# Tuning a minibinder against a NUDIX domain protein

The surface this minibinder covers, on a NUDIX domain-containing protein from Geodermatophilaceae, is built largely from strands and loops. It mixes tryptophans and histidines with glycines, glutamates and arginines.

Target sequence: MPHTSPTDGWTTCALGHRHWGLVGAAGLLVHRPGPGGTEALLQHRVEWSHHGGTWGTPGGALDLGETPADGALREAREELGLLPGQLALGAQSVDDHGGWSYTTVLAVPTGDLDPSGLVLNRESTEVAWLPLADPGVVLHPGLAASLPSLRALIG

Starting binder, 88 residues: QLTPVERHELRIRRYIEVFSPETQEQLMAAAERAVRTGDARAGRQEAARIVRENPPESVAKGPYGPDDLYKMLRAFEAELAALIEASR

The two are predicted to dock like this:
Amino acid sequence: MPHTSPTDGWTTCALGHRHWGLVGAAGLLVHRPGPGGTEALLQHRVEWSHHGGTWGTPGGALDLGETPADGALREAREELGLLPGQLALGAQSVDDHGGWSYTTVLAVPTGDLDPSGLVLNRESTEVAWLPLADPGVVLHPGLAASLPSLRALIG
Amino acid sequence: QLTPVERHELRIRRYIEVFSPETQEQLMAAAERAVRTGDARAGRQEAARIVRENPPESVAKGPYGPDDLYKMLRAFEAELAALIEASR
Repeated sequence: MPHTSPTDGWTTCALGHRHWGLVGAAGLLVHRPGPGGTEALLQHRVEWSHHGGTWGTPGGALDLGETPADGALREAREELGLLPGQLALGAQSVDDHGGWSYTTVLAVPTGDLDPSGLVLNRESTEVAWLPLADPGVVLHPGLAASLPSLRALIG
Repeated sequence: QLTPVERHELRIRRYIEVFSPETQEQLMAAAERAVRTGDARAGRQEAARIVRENPPESVAKGPYGPDDLYKMLRAFEAELAALIEASR
């Protein structure tokens, strides 16, 4: 189901770029240990643009009064069918652009989390555990840029 | 005091404000066609083509540009669905 809110809209950052979300945006990075190092639960979005076909985290514009944690969980539930009880939230990383920011909320699964059992909305074609050090796929540019900081927070 | 129809139209205009005036006109025409046919998803698909062919520089150069445009199109479709409902 498409989500609308009064905070849908464009914000201009200090560099003159336009970003979606009147009060900022947030996304959820679920991670676990794996045989090749830390893995993240990433989603492949439906291709519709020049840059479609990248892998990233569920996320979107924050609603009024919504914390980054609540927004990230809401987007993960809407896009991937993840339930809050399946996750334990951790640290947050803020990518501040001046007047607009994107917060990545880290989480770990509370039990086994099998991507094949998730009910995806029509915005995602696939979801998978991928190693952060070498995902083997094209990452969303914002995630790729944030990856060193996110890996440092994970430890 | 805006009617529901006017409110949804105003929100659509705000969502597309990043585009050139010519592109905004094309996107509004797509919205009008979607309302006339009752098909918000087709309206989003037409809008996506227009956006792909006319990317706004202020969005496209940022690291989140493609995802921001994707989220805008998702909101555009949601507003079209609401506008169709309000227009009967």

All structures and binding effects here, however plausible, are computed rather than measured. Each design adds mutations to the reference, the best binder so far, and is compared with it.

## Design 1: E17D, P63L, D68M

Q: What do E17D, P63L and D68M do to the starting binder?

A: Together they are predicted to be neutral. Binder Asp17 keeps the salt bridge to target Arg18, while Leu63 moves from target His97 toward Tyr102 and Leu143. Binder Met68 gives up a hydrogen bond to the target's Trp20 backbone but reaches Trp100, so gains may offset losses. The reference stays.

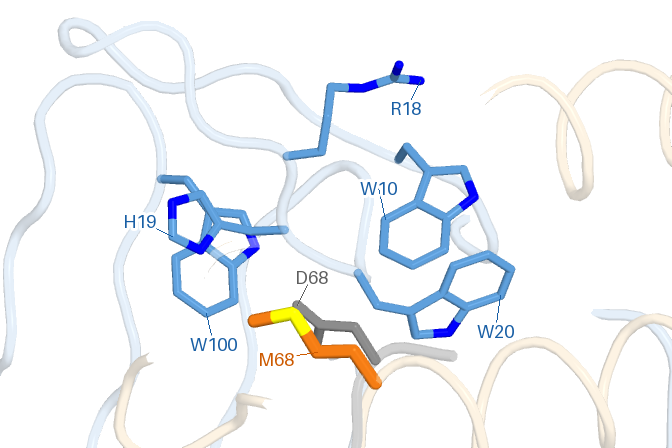
D68M near target Trp10, His19, Trp20 and Trp100, with the old side chain gray, the new one orange and target residues blue. The close-ups each come from a single predicted structure, whose polar contacts are dashed; the description keeps to bonds found in a majority of the models.

## Design 2: R44Y, D67L, M72E

Q: How do R44Y, D67L and M72E fare?

A: Predicted affinity decreases sharply, and no reliable pose emerges. The old contacts suggest why: the mutations remove salt bridges to target Glu123 and Arg45, and put a charge where methionine lay against target Trp10 and Trp20.

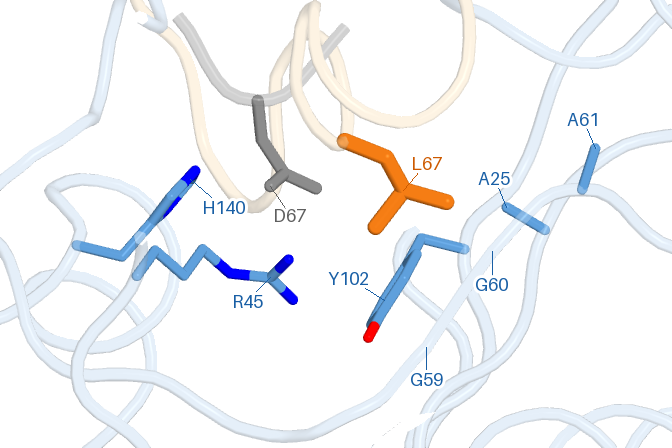
D67L with target Arg45, Tyr102 and His140.

## Design 3: Y15M, P63G, M72F

Q: What follows from Y15M, P63G and M72F?

A: The set is predicted to be strongly deleterious. Binder Met15 loses tyrosine's contact with target Asp8, and Gly63 switches its backbone hydrogen bond from target Gly142 to His140. Binder Phe72 retains methionine's partners, but the salt bridge to target Arg18 disappears. A looser loop without proline may contribute.

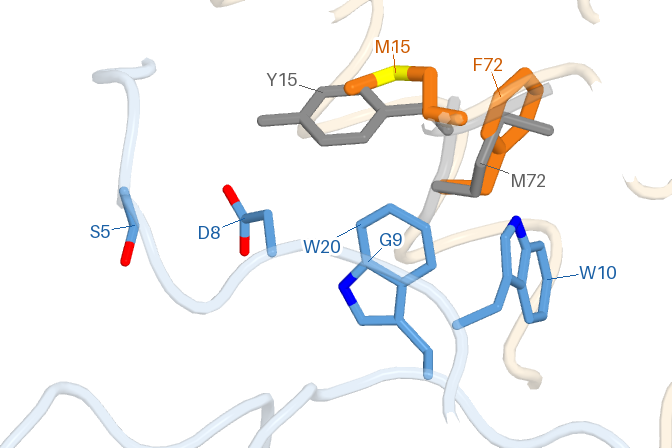
Y15M and M72F beside target Asp8, Trp10 and Trp20.

## Design 4: Y15E, R41K, P66T

Q: What is the effect of Y15E, R41K and P66T?

A: They are expected to reduce affinity greatly. Binder Glu15 no longer touches target Asp8, which may repel it. Binder Lys41 loses packing against target Arg122 while staying near its positive charge. Closer contact between binder Thr66 and target Trp48 apparently cannot compensate.

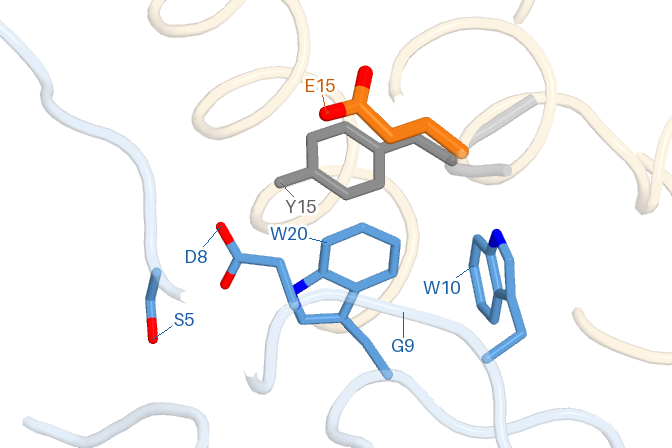
Y15E near target Asp8, Trp10 and Trp20.

## Design 5: K61A, G62S, K71W

Q: Where do K61A, G62S and K71W lead?

A: Predicted affinity increases. Binder Lys71 formed a salt bridge with target Glu79 but sat near the target's positive Arg45. Tryptophan drops both interactions, keeps the hydrogen bond to the target's Gly59 backbone, and extends its packing to target Ala25 and Tyr102. Filling this space probably helps, although binder Ala61 also settles against target His17 and Ser62 makes only glancing contact. All three mutations enter the reference.

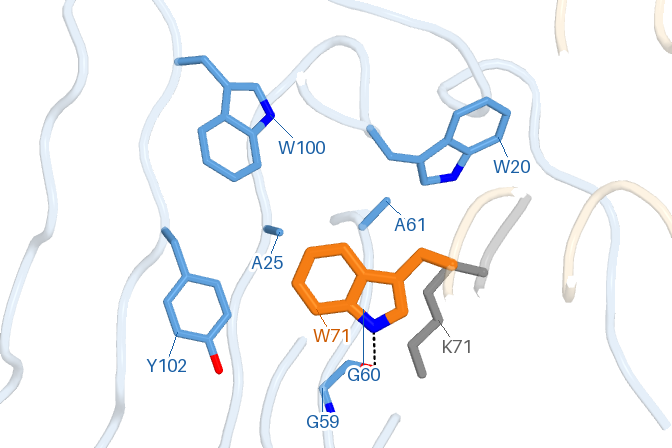
K71W among target Trp20, Ala25, Gly59, Gly60 and Tyr102.

## Design 6: R41L, R44I, L73Q

Q: How does the binder respond to R41L, R44I and L73Q?

A: The combination is predicted to be deleterious. Both binder arginines formed salt bridges with target Glu123, which hydrocarbon side chains cannot replace, and that is the likely cost. Binder position 73 only grazes target His50 before and after.

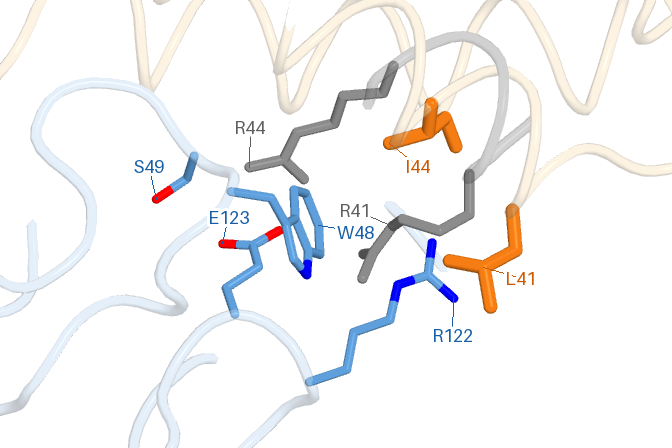
R41L and R44I beside target Trp48, Arg122 and Glu123.

## Design 7: W71V, R74H, A78T

Q: What happens with W71V, R74H and A78T?

A: Predicted affinity decreases steeply, and the pose shifts. Of tryptophan's partners, binder Val71 keeps only target Trp20. Binder His74 loses the salt bridges to target Glu75 and Glu79, and Thr78 slips off target Pro2 and His3. The shorter side chains at 71 and 74 probably cannot reach far enough.

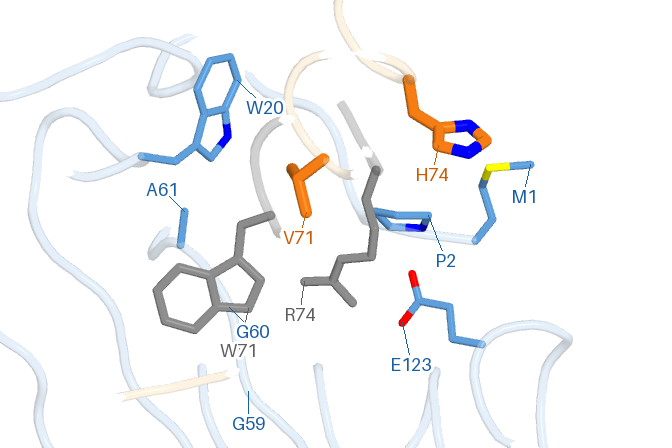
W71V and R74H with target Trp20, Gly59, Gly60 and Glu123.

## Design 8: Y15N, Y70R, A75S

Q: What comes of Y15N, Y70R and A75S?

A: They are expected to enhance affinity. Binder Arg70 replaces tyrosine's hydrogen bond to target Glu123 with salt bridges to target Glu79 and Glu123, which may outweigh its closeness to target Arg45. Binder Ser75 adds a hydrogen bond to target Asp8. Binder Asn15 lets go of that aspartate but still contacts target Trp10 and Trp20. This design becomes the reference, with no single mutation isolated as the cause.

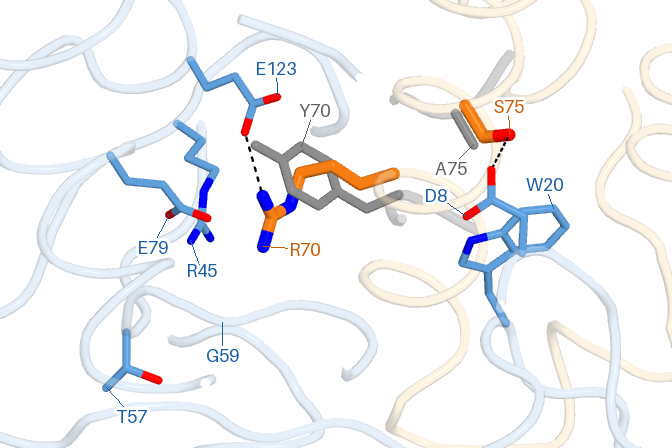
Y70R and A75S with target Asp8, Trp20, Arg45, Glu79 and Glu123.

## Design 9: D68A, R70D, E79S

Q: How do D68A, R70D and E79S play out?

A: They are predicted to be highly deleterious. The binder shifts, and none of the new residues holds a stable contact. Binder Ala68 loses hydrogen bonds to target His19 and Trp20, and Ser79 leaves target Thr4. Binder Asp70 is plausibly repelled by the glutamates that arginine engaged.

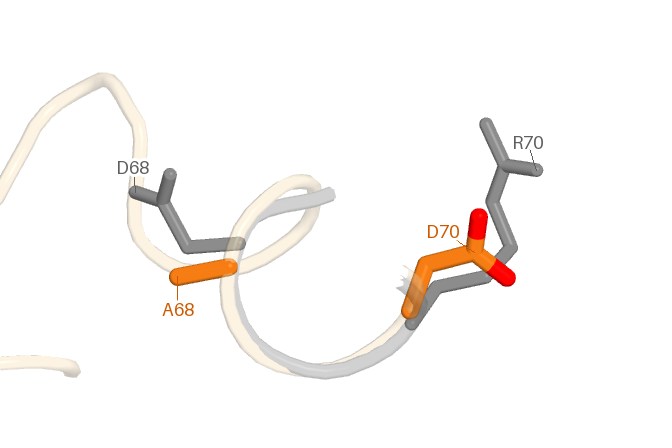
R70D and D68A, with the old binder laid onto the new pose and no target residue close enough to draw.

## Design 10: V18M, R70Q, A78V

Q: What changes with V18M, R70Q and A78V?

A: Predicted affinity decreases substantially. Binder Gln70 hydrogen-bonds to target Glu123 but cannot form arginine's salt bridges. Binder Met18 keeps valine's partners, and Val78 trades target His3 for Thr4. The lost charge is a reasonable suspect, though backbone hydrogen bonds to target Trp10 and Arg18 also vanish elsewhere.

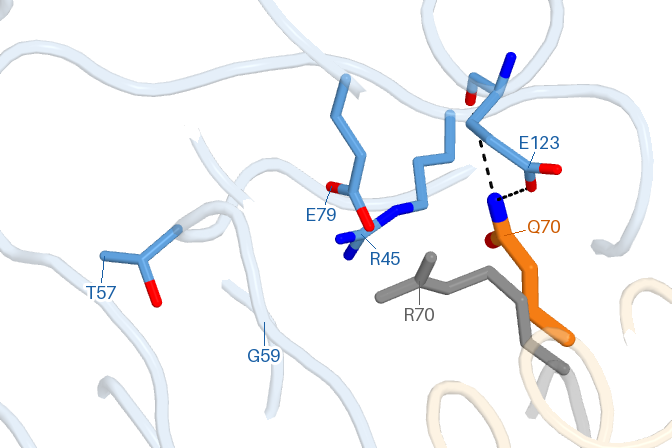
R70Q near target Arg45, Glu79 and Glu123.

## Design 11: S62Q, M72I, A78N

Q: What about S62Q, M72I and A78N?

A: These are expected to reduce affinity severely. The original residues rested against target His17, the Trp10 and Trp20 pair, and the target's N terminus, respectively. The variant has no trustworthy pose, so contacts cannot identify the cause.

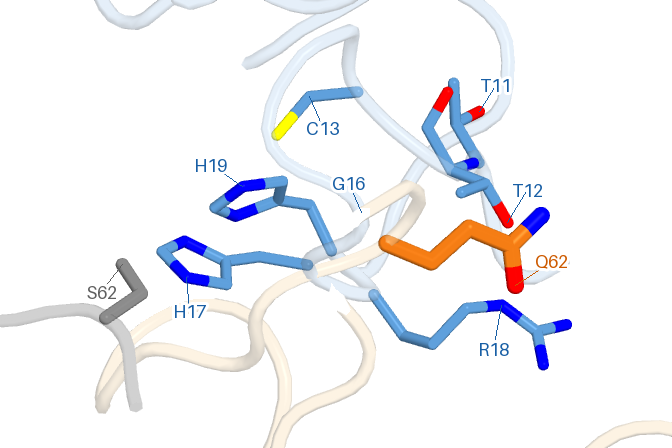
S62Q laid onto the earlier design's pose, near target His17, Arg18 and His19.

## Design 12: S62G, R70F, W71R

Q: How do S62G, R70F and W71R compare with the reference?

A: Predicted affinity decreases by a wide margin. Binder Phe70 forfeits the salt bridges, and Gly62 mostly loses target His17. Binder Arg71 pairs with target Glu79, but sits near target Arg45 and no longer reaches Ala25 or Tyr102. The charge and the ring do not appear interchangeable.

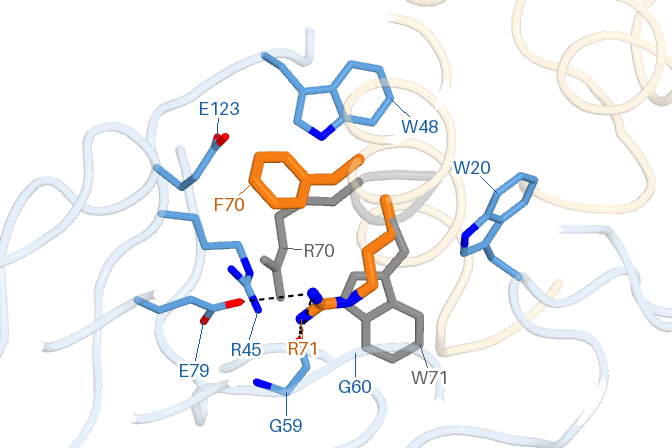
W71R and R70F among target Trp20, Arg45, Trp48, Glu79 and Glu123.

## Design 13: Y64H, M72F, S75A

Q: What results from Y64H, M72F and S75A?

A: The trio is predicted to be neutral, so the reference stays. Binder His64 loses target Ser146 and Gly142, yet preserves the hydrogen bond to target Asp95 and the surrounding aromatic packing. Binder Phe72 still covers target Trp10 and Trp20. Binder Ala75 drops the hydrogen bond to target Asp8, suggesting that it is dispensable here.

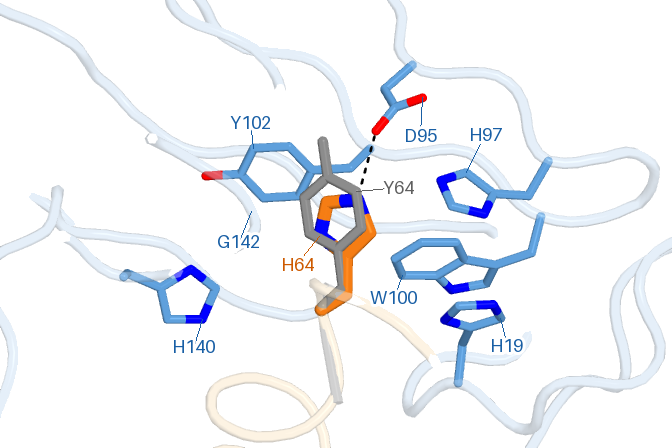
Y64H beside target Asp95, His97, Trp100 and Tyr102.

## Design 14: R52Q, Y64L, D67G

Q: What do R52Q, Y64L and D67G bring?

A: They are expected to reduce affinity. Of tyrosine's partners, binder Leu64 retains only target Tyr102, while binder Gly67 loses hydrogen bonding to target His140. Either loss could matter. Binder Gln52 moves its hydrogen bond along the target backbone from Glu47 to Ser49.

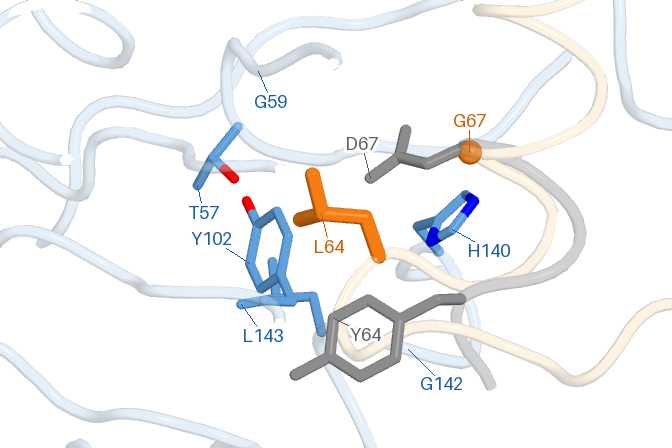
Y64L and D67G near target Tyr102 and His140, with the old binder laid onto the new pose.

## Design 15: E17I, P63L, L69I

Q: How do E17I, P63L and L69I turn out?

A: They are predicted to be strongly deleterious, with no dependable pose. Binder Ile17 cannot keep the salt bridge to target Arg18, and packing against target Pro141 and Trp48 may suffer at binder positions 63 and 69. P63L also appears in neutral design 1, which hints at the other mutations, though the reference has since changed.

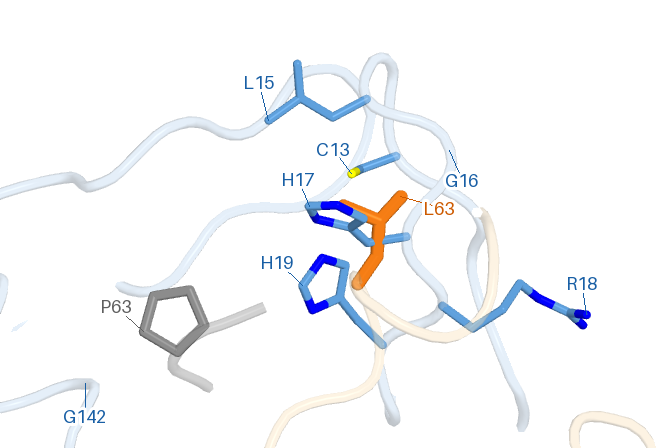
P63L laid onto the earlier design's pose, with target His17, His19 and Gly142.

## The resulting binder

Design 8 is the best overall. It carries Y15N, K61A, G62S, Y70R, K71W and A75S, and its predicted affinity is far above that of the starting binder.

Final sequence: QLTPVERHELRIRRNIEVFSPETQEQLMAAAERAVRTGDARAGRQEAARIVRENPPESVAASPYGPDDLRWMLRSFEAELAALIEASR

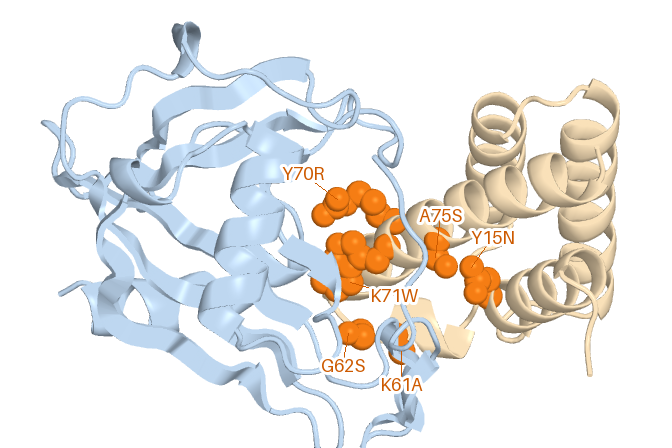
The final complex, with the target pale blue, the binder pale orange and the mutated side chains as orange spheres.

## What this target wants

Because the mutations come in groups, preferences at single positions are inferences. The predictions favor an interface centered on the binder's fifth helix. There, Trp71 spans target Trp20, Ala25 and Tyr102, while binder Arg70 and Arg74 engage the acidic patch of target Glu75, Glu79 and Glu123.

Around that core, they favor a hydrogen-bonding ring at binder position 64, aspartate at 67 and methionine at 72, where phenylalanine is tolerated in one combination. Aspartate suits position 68, as methionine may. At the edges, they favor an acid at 17 facing target Arg18, and arginines at 41 and 44.

The changes to avoid, by the same predictions, are removing or reversing the charge at binder position 70, putting a small or positive residue at 71, placing acids at 15 or 72, and stripping the polar groups from 64 and 67.